# Reshaping a minibinder for NusG

The target is the transcription termination/antitermination protein NusG, from Actinomycetes.

Target sequence: MSVLPGDWYVIHSYAGYENRVKSNLETRITSLNMEEYIFQIEVPMEEVVEVKANAQKKVVKRVRIPGYVLVRMDLTDASWGAVRHTPGVTGFVGHTHSPVPLTISEVISMLAPTFEPAPGATGAAAGGAAPARPIEVDFTVGESITVTDGPFEGMPASISEIQPESGKLKVLVSIFGRDTPVELAFGQVAKI

Starting binder: SLYEIEMLTRILIGLMREYRFNFELFRDNPGQEYIRREARESMIAKLRTMVDIIEQLIEAVEAQ

Co-folded model of the target and the binder:
Amino acid sequence: MSVLPGDWYVIHSYAGYENRVKSNLETRITSLNMEEYIFQIEVPMEEVVEVKANAQKKVVKRVRIPGYVLVRMDLTDASWGAVRHTPGVTGFVGHTHSPVPLTISEVISMLAPTFEPAPGATGAAAGGAAPARPIEVDFTVGESITVTDGPFEGMPASISEIQPESGKLKVLVSIFGRDTPVELAFGQVAKI
Amino acid sequence: SLYEIEMLTRILIGLMREYRFNFELFRDNPGQEYIRREARESMIAKLRTMVDIIEQLIEAVEAQ
Repeated sequence: MSVLPGDWYVIHSYAGYENRVKSNLETRITSLNMEEYIFQIEVPMEEVVEVKANAQKKVVKRVRIPGYVLVRMDLTDASWGAVRHTPGVTGFVGHTHSPVPLTISEVISMLAPTFEPAPGATGAAAGGAAPARPIEVDFTVGESITVTDGPFEGMPASISEIQPESGKLKVLVSIFGRDTPVELAFGQVAKI
Repeated sequence: SLYEIEMLTRILIGLMREYRFNFELFRDNPGQEYIRREARESMIAKLRTMVDIIEQLIEAVEAQ
């Protein structure tokens, strides 16, 4: 299965909507006949042990990388549109140009709990596994960016805080000369 | 100006839509502590931004 065609891409979703985005996209693939272009959708999950009041242990699943969904696909205008317009999707990572695909090594590290023998699978003990190479979001506090999606689309802003663990940026959007603090996902901005 | 009012109005409507989406996540995922915390934090952030936009909108309407 890992030898199938297509490259892996990261899409950004609203926090907590990752599994719904997966389900919505699966429905859209069928209804839009995109099976030839969009092959696999994964939400990186981790299992943690929860100790109940009676000392019983329960394994629970949670989203490992909030706000991110992995999609294996051939990127065309049609497949891009099918993914981009799926309810809950805010964009592809790497909006300035064609979205940048992940390497196989990065995919394995991001999905490590799913791929039993993968190197780096012990990252869960550190409070959640970091991606094997963080998706290179080369943002710096104070940097100027343009909002590419959402109510502030097309507006210039400056980065005031970066929260890589939650996939969020705090920015100051310039609206008629007035700075407005806005919280955005990484997929909602592009470098100028 | 009417342009400012139109733009601020569209921004406010968009923020309300995003707020509603996060409220639905919060409502529809009982027992999912991480999802509920993230949704609640997003709801609050959207509301704070909406207050700022509403204040700007009031000023723009008064200037007409």

Every structure and binding outcome here comes from computation, not measurement.

## Helix 1 and the target's Pro151 patch

Would the E18F, D28E variant bind more weakly than the starting design, our baseline, or more strongly?

Prediction: Weaker, most likely. The binder's Glu18 rests against the target's Pro151, while Asp28 has no steady partner. The variant yields no reliable pose, so neither substitution can be singled out.

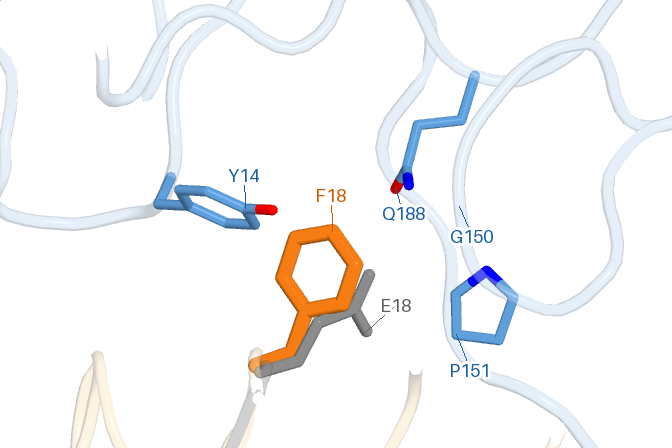
E18F near the target's Tyr14, Gly150, Pro151 and Gln188, with the old side chain gray, the new one orange and target residues blue. Dashes in these pictures mark polar contacts in a single prediction; only those that persist from model to model count as bonds in the text.

Which better describes the I11V variant: a stronger binder than the baseline, or a weaker one?

Prediction: A weaker one, with no dependable pose. The binder's Ile11 sits against the target's Pro151, Phe152 and Met155. Valine is one carbon shorter and may leave this hydrophobic patch underfilled.

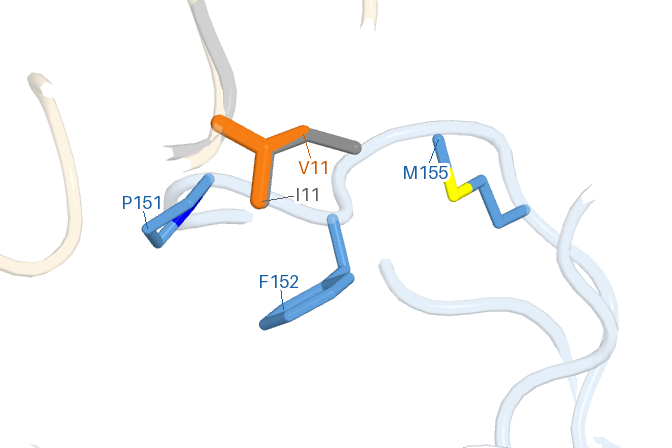
I11V beside the target's Pro151, Phe152 and Met155.

## Along helix 2

Does the Q56Y variant bind more tightly than the baseline?

Prediction: Yes, far more tightly. The binder's Gln56 lies against the target's Arg178 and hydrogen-bonds to Thr180. Tyrosine keeps both interactions and adds packing against the target's Ile175 and Thr180, probably because it combines a broad ring with a polar tip. The pose shifts, and the binder's Leu8 meets the target's Phe176. This becomes the baseline.

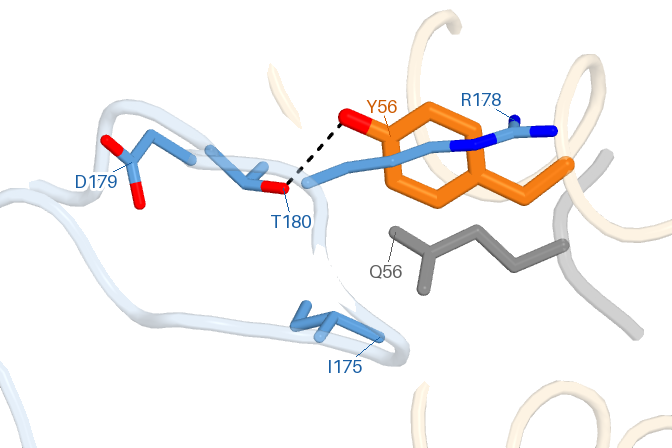
Q56Y with the target's Ile175, Arg178, Asp179 and Thr180.

Does pairing I35L with K46R improve the fit to the target?

Prediction: Yes, binding improves. The binder's Ile35 and Lys46 only graze the target's Gly16 and Glu183, respectively. In the shifted pose, Leu35 packs against the target's Ile65, and Arg46 forms a salt bridge with its Glu183. Either could help, and both carry forward.

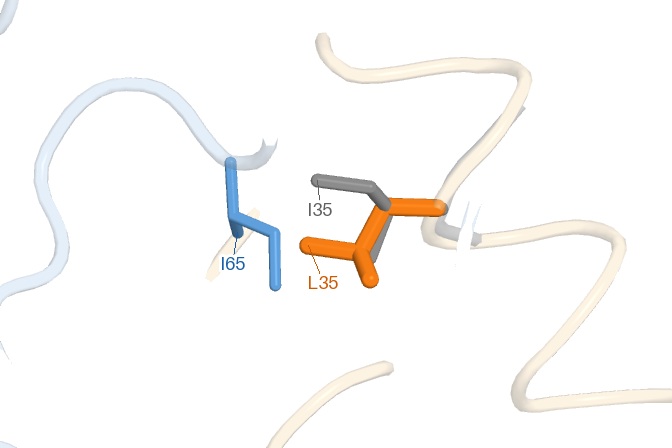
I35L beside the target's Ile65.

In which direction does E41D push binding?

Prediction: Downward. Neither side chain holds a steady target contact, so the contacts offer no explanation, although the pose moves. Aspartate's poorer fit to helices may play a part.

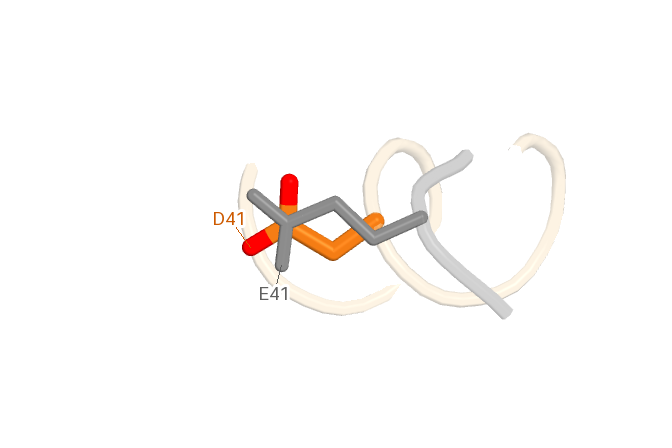
E41D, with no target residue near enough to draw.

## Along helix 1

Would the E24F variant bind more weakly than the baseline, or more strongly?

Prediction: Much weaker, most likely. The binder's Glu24 has no steady partner, and phenylalanine merely brushes the target's Tyr68 and Val93. The pose changes, bringing the binder's Phe21 onto the target's Val10. These contacts do not account for the drop.

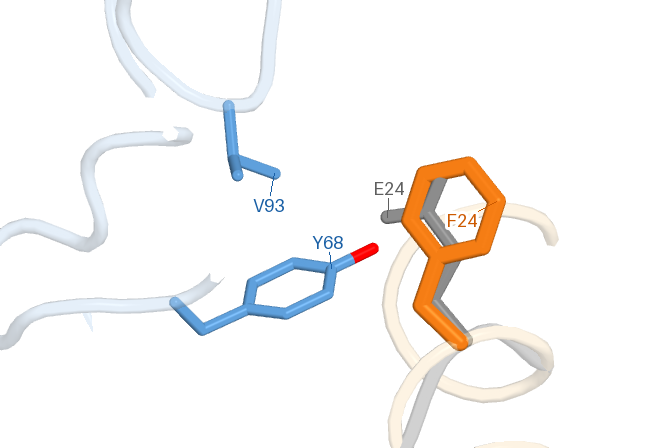
E24F near the target's Tyr68 and Val93.

Is the E4A, L15A variant a stronger binder than the baseline, or a weaker one?

Prediction: A far weaker one, with no convincing pose. The binder's Glu4 leans on the target's Phe176, and Leu15 covers its Pro151 and Phe152. Alanines probably remove useful packing, though their separate costs are unknown.

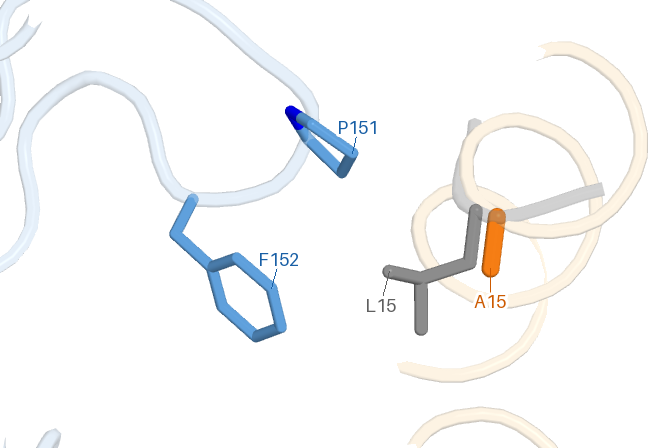
L15A beside the target's Pro151 and Phe152.

Does the M7Y, R27K variant bind more tightly than the baseline?

Prediction: No; binding is weaker. Like Met7, the binder's Tyr7 contacts the target's Met155 and Phe176, but the pose shifts and the binder's Ile11 loses Met155. A rigid ring may fit less well than flexible methionine. Position 27 has no steady contact either way, yet R27K could still contribute.

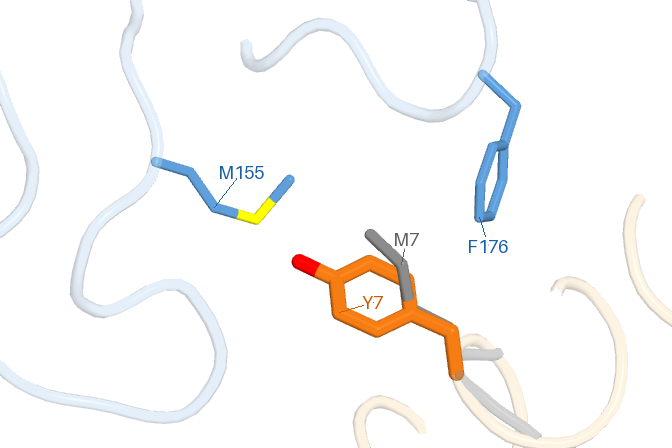
M7Y against the target's Met155 and Phe176.

## Across both helices

Does combining L8A with A45R improve complementarity?

Prediction: No, binding worsens sharply, and no reliable pose emerges. The binder's Leu8 touches the target's Phe176, and Ala45 sits against its Glu183. Arginine's charge might suit Glu183, but its bulk may crowd the site, or the shortened position 8 may be responsible.

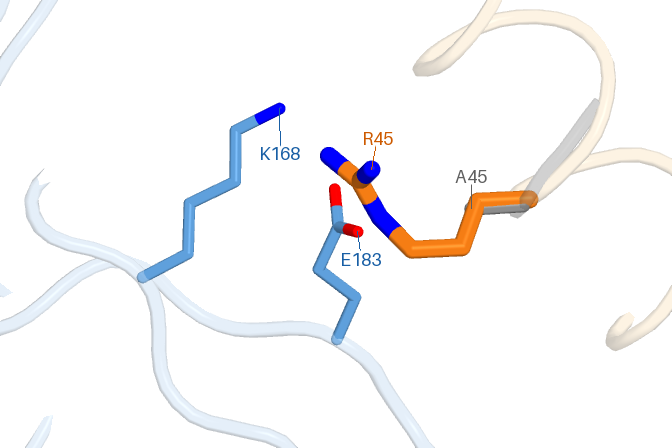
A45R near the target's Lys168 and Glu183.

Which way does Y56I push binding?

Prediction: Downward. Isoleucine still reaches the target's Ile175 and Arg178, but loses both packing and the hydrogen bond at Thr180. The binder's Ile53 picks up the target's Phe152 in the altered pose, apparently without compensating. Together with Q56Y, this suggests that position 56 benefits from both a broad surface and a polar group.

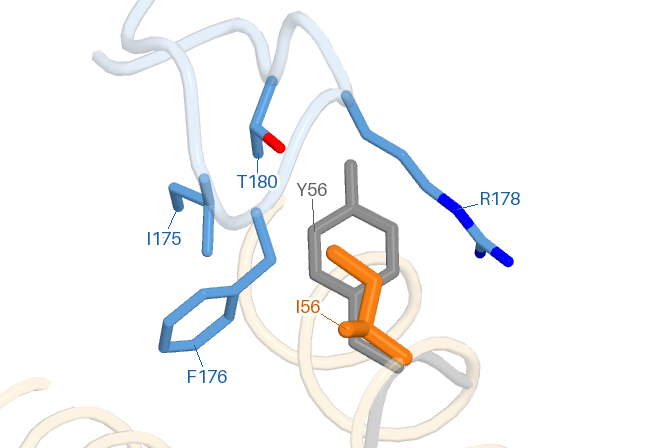
Y56I among the target's Ile175, Phe176, Arg178 and Thr180.

Would the E24R, A45D variant bind more weakly than the baseline, or more strongly?

Prediction: Much weaker, most likely. The binder's position 24 still lacks a steady partner, while Asp45 replaces alanine's packing with a negative charge beside the target's Glu183. As the pose shifts, the binder loses Arg46's salt bridge to Glu183, Thr49's hydrogen bond to the target's Pro181 backbone, and Met7's contact with its Met155. Repulsion is plausible, but E24R may share the blame, since E24F alone is also costly.

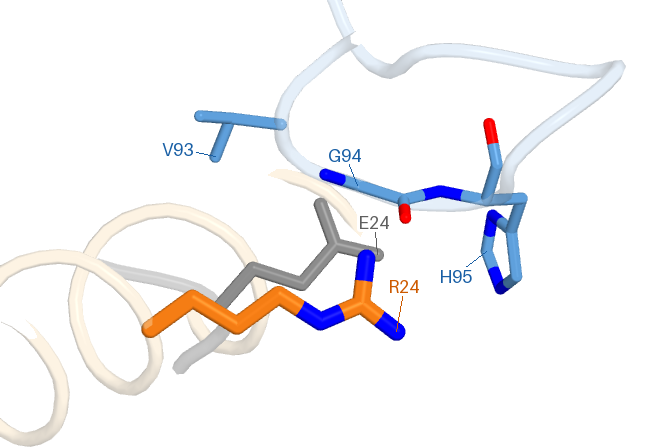
E24R near the target's Val93, Gly94 and His95.

Which describes the G14S, D28E variant: a stronger binder than the baseline, or a weaker one?

Prediction: A weaker one. The binder's Ser14 presses on the target's Pro151, which glycine only skims, and Glu28 gives up Asp28's faint contact with the target's Tyr68. In the new pose, the binder's Leu25 gains Tyr68, but its Met7 and Tyr56 lose the target's Met155 and Ile175, respectively. Serine may nudge the helix away, although D28E is never tested alone.

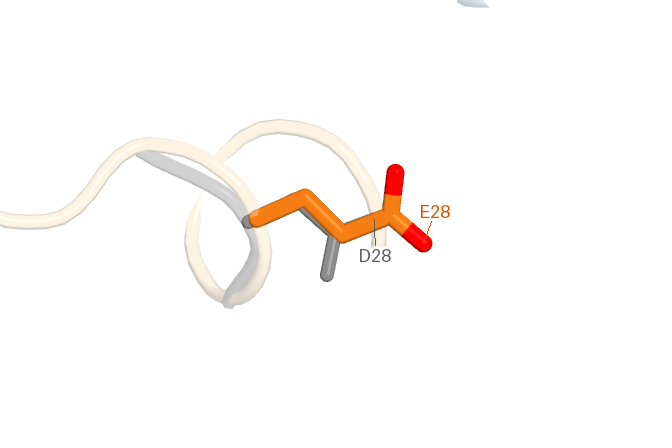
D28E, with no target residue close enough to show.

Does the E4R variant bind more tightly than the baseline?

Prediction: No; binding is far weaker, with no dependable pose. The binder's Glu4 packs against the target's Phe176. Arginine can pair well with aromatic rings, so that contact alone does not explain the result. Glutamate's size or charge may matter, consistent with the E4A pair.

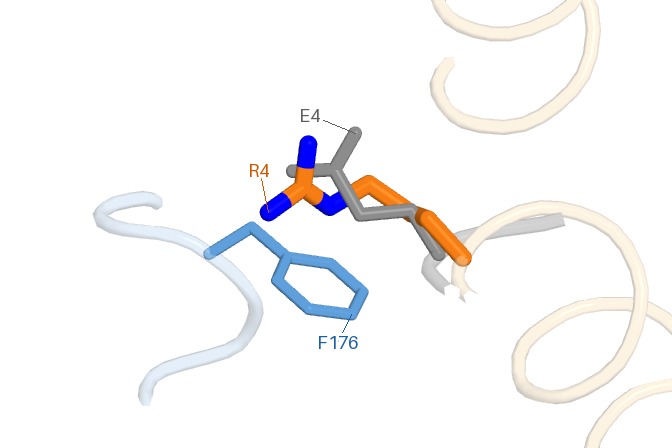
E4R beside the target's Phe176.

Does R46L improve the fit at the interface?

Prediction: No, binding worsens greatly, and the pose becomes uncertain. Leucine cannot replace the salt bridge between the binder's Arg46 and the target's Glu183. This single substitution suggests that the charge pair matters.

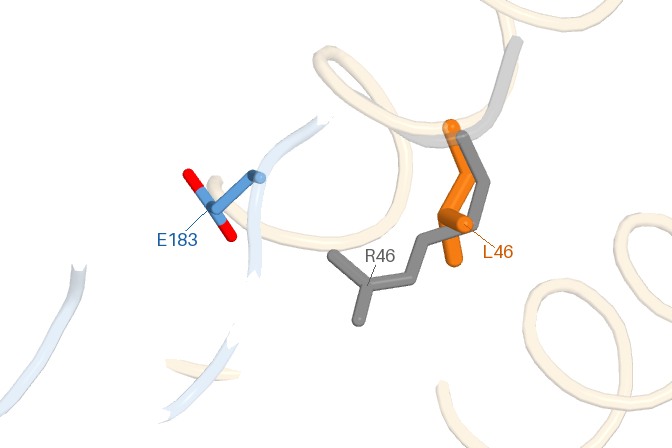
R46L beside the target's Glu183.

## The loop and its surroundings

In which direction do F21T and Q32W together push binding?

Prediction: Upward. The binder's Phe21 rests on the target's Glu106, whereas Thr21 has no steady partner. In the loop, Gln32 contacts the target's Pro66, while Trp32 settles against its Val10, Leu102 and Met110, a hydrophobic group suited to a large ring. The shifted pose also places the binder's Tyr34 on the target's Val93 and Leu35 on its Tyr68, and the binder's Glu38 hydrogen-bonds to the target's Ser166. Tryptophan's packing is an appealing explanation, but neither substitution is isolated. Both are kept.

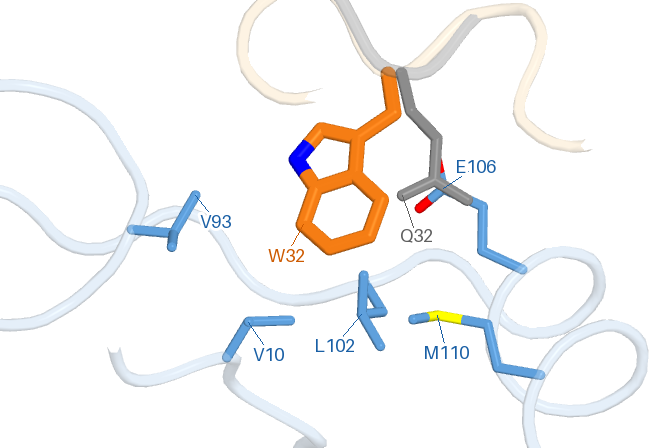
Q32W with the target's Val10, Val93, Leu102, Glu106 and Met110.

## What NusG wants from a binder

The best design carries F21T, Q32W, I35L, K46R and Q56Y. It has a confidently modelled interface and is predicted to bind far better than the start.

Final binder: SLYEIEMLTRILIGLMREYRTNFELFRDNPGWEYLRREARESMIARLRTMVDIIEYLIEAVEAQ

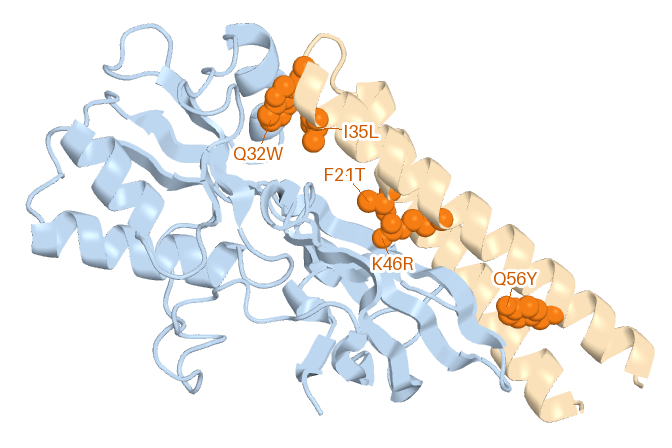
The final complex, with the target pale blue, the binder pale orange and side chains that differ from the start as orange spheres.

On binder helix 1, the predictions favor hydrophobic Met7, Leu8, Ile11 and Leu15 over the target's Phe152, Met155 and Phe176, with Glu4 retained beside Phe176. The evidence is most direct for Ile11 and Glu4, each changed alone.

On helix 2, they favor Tyr56 for packing and hydrogen bonding around the target's Thr180, and positively charged Arg46 with small Ala45 at its Glu183. The final model adds polar support from the binder's Glu38, Ser42, Thr49 and Glu59. In and near the loop, they favor hydrophobic Trp32 and Leu35, though each arrives with a second substitution.

The predictions argue against shrinking helix 1's hydrophobic contacts, removing the charge at 46, or making 56 purely hydrophobic, and more tentatively against charged side chains at 45. Even binder positions without steady contacts, such as Glu24 and Glu41, are not free to change.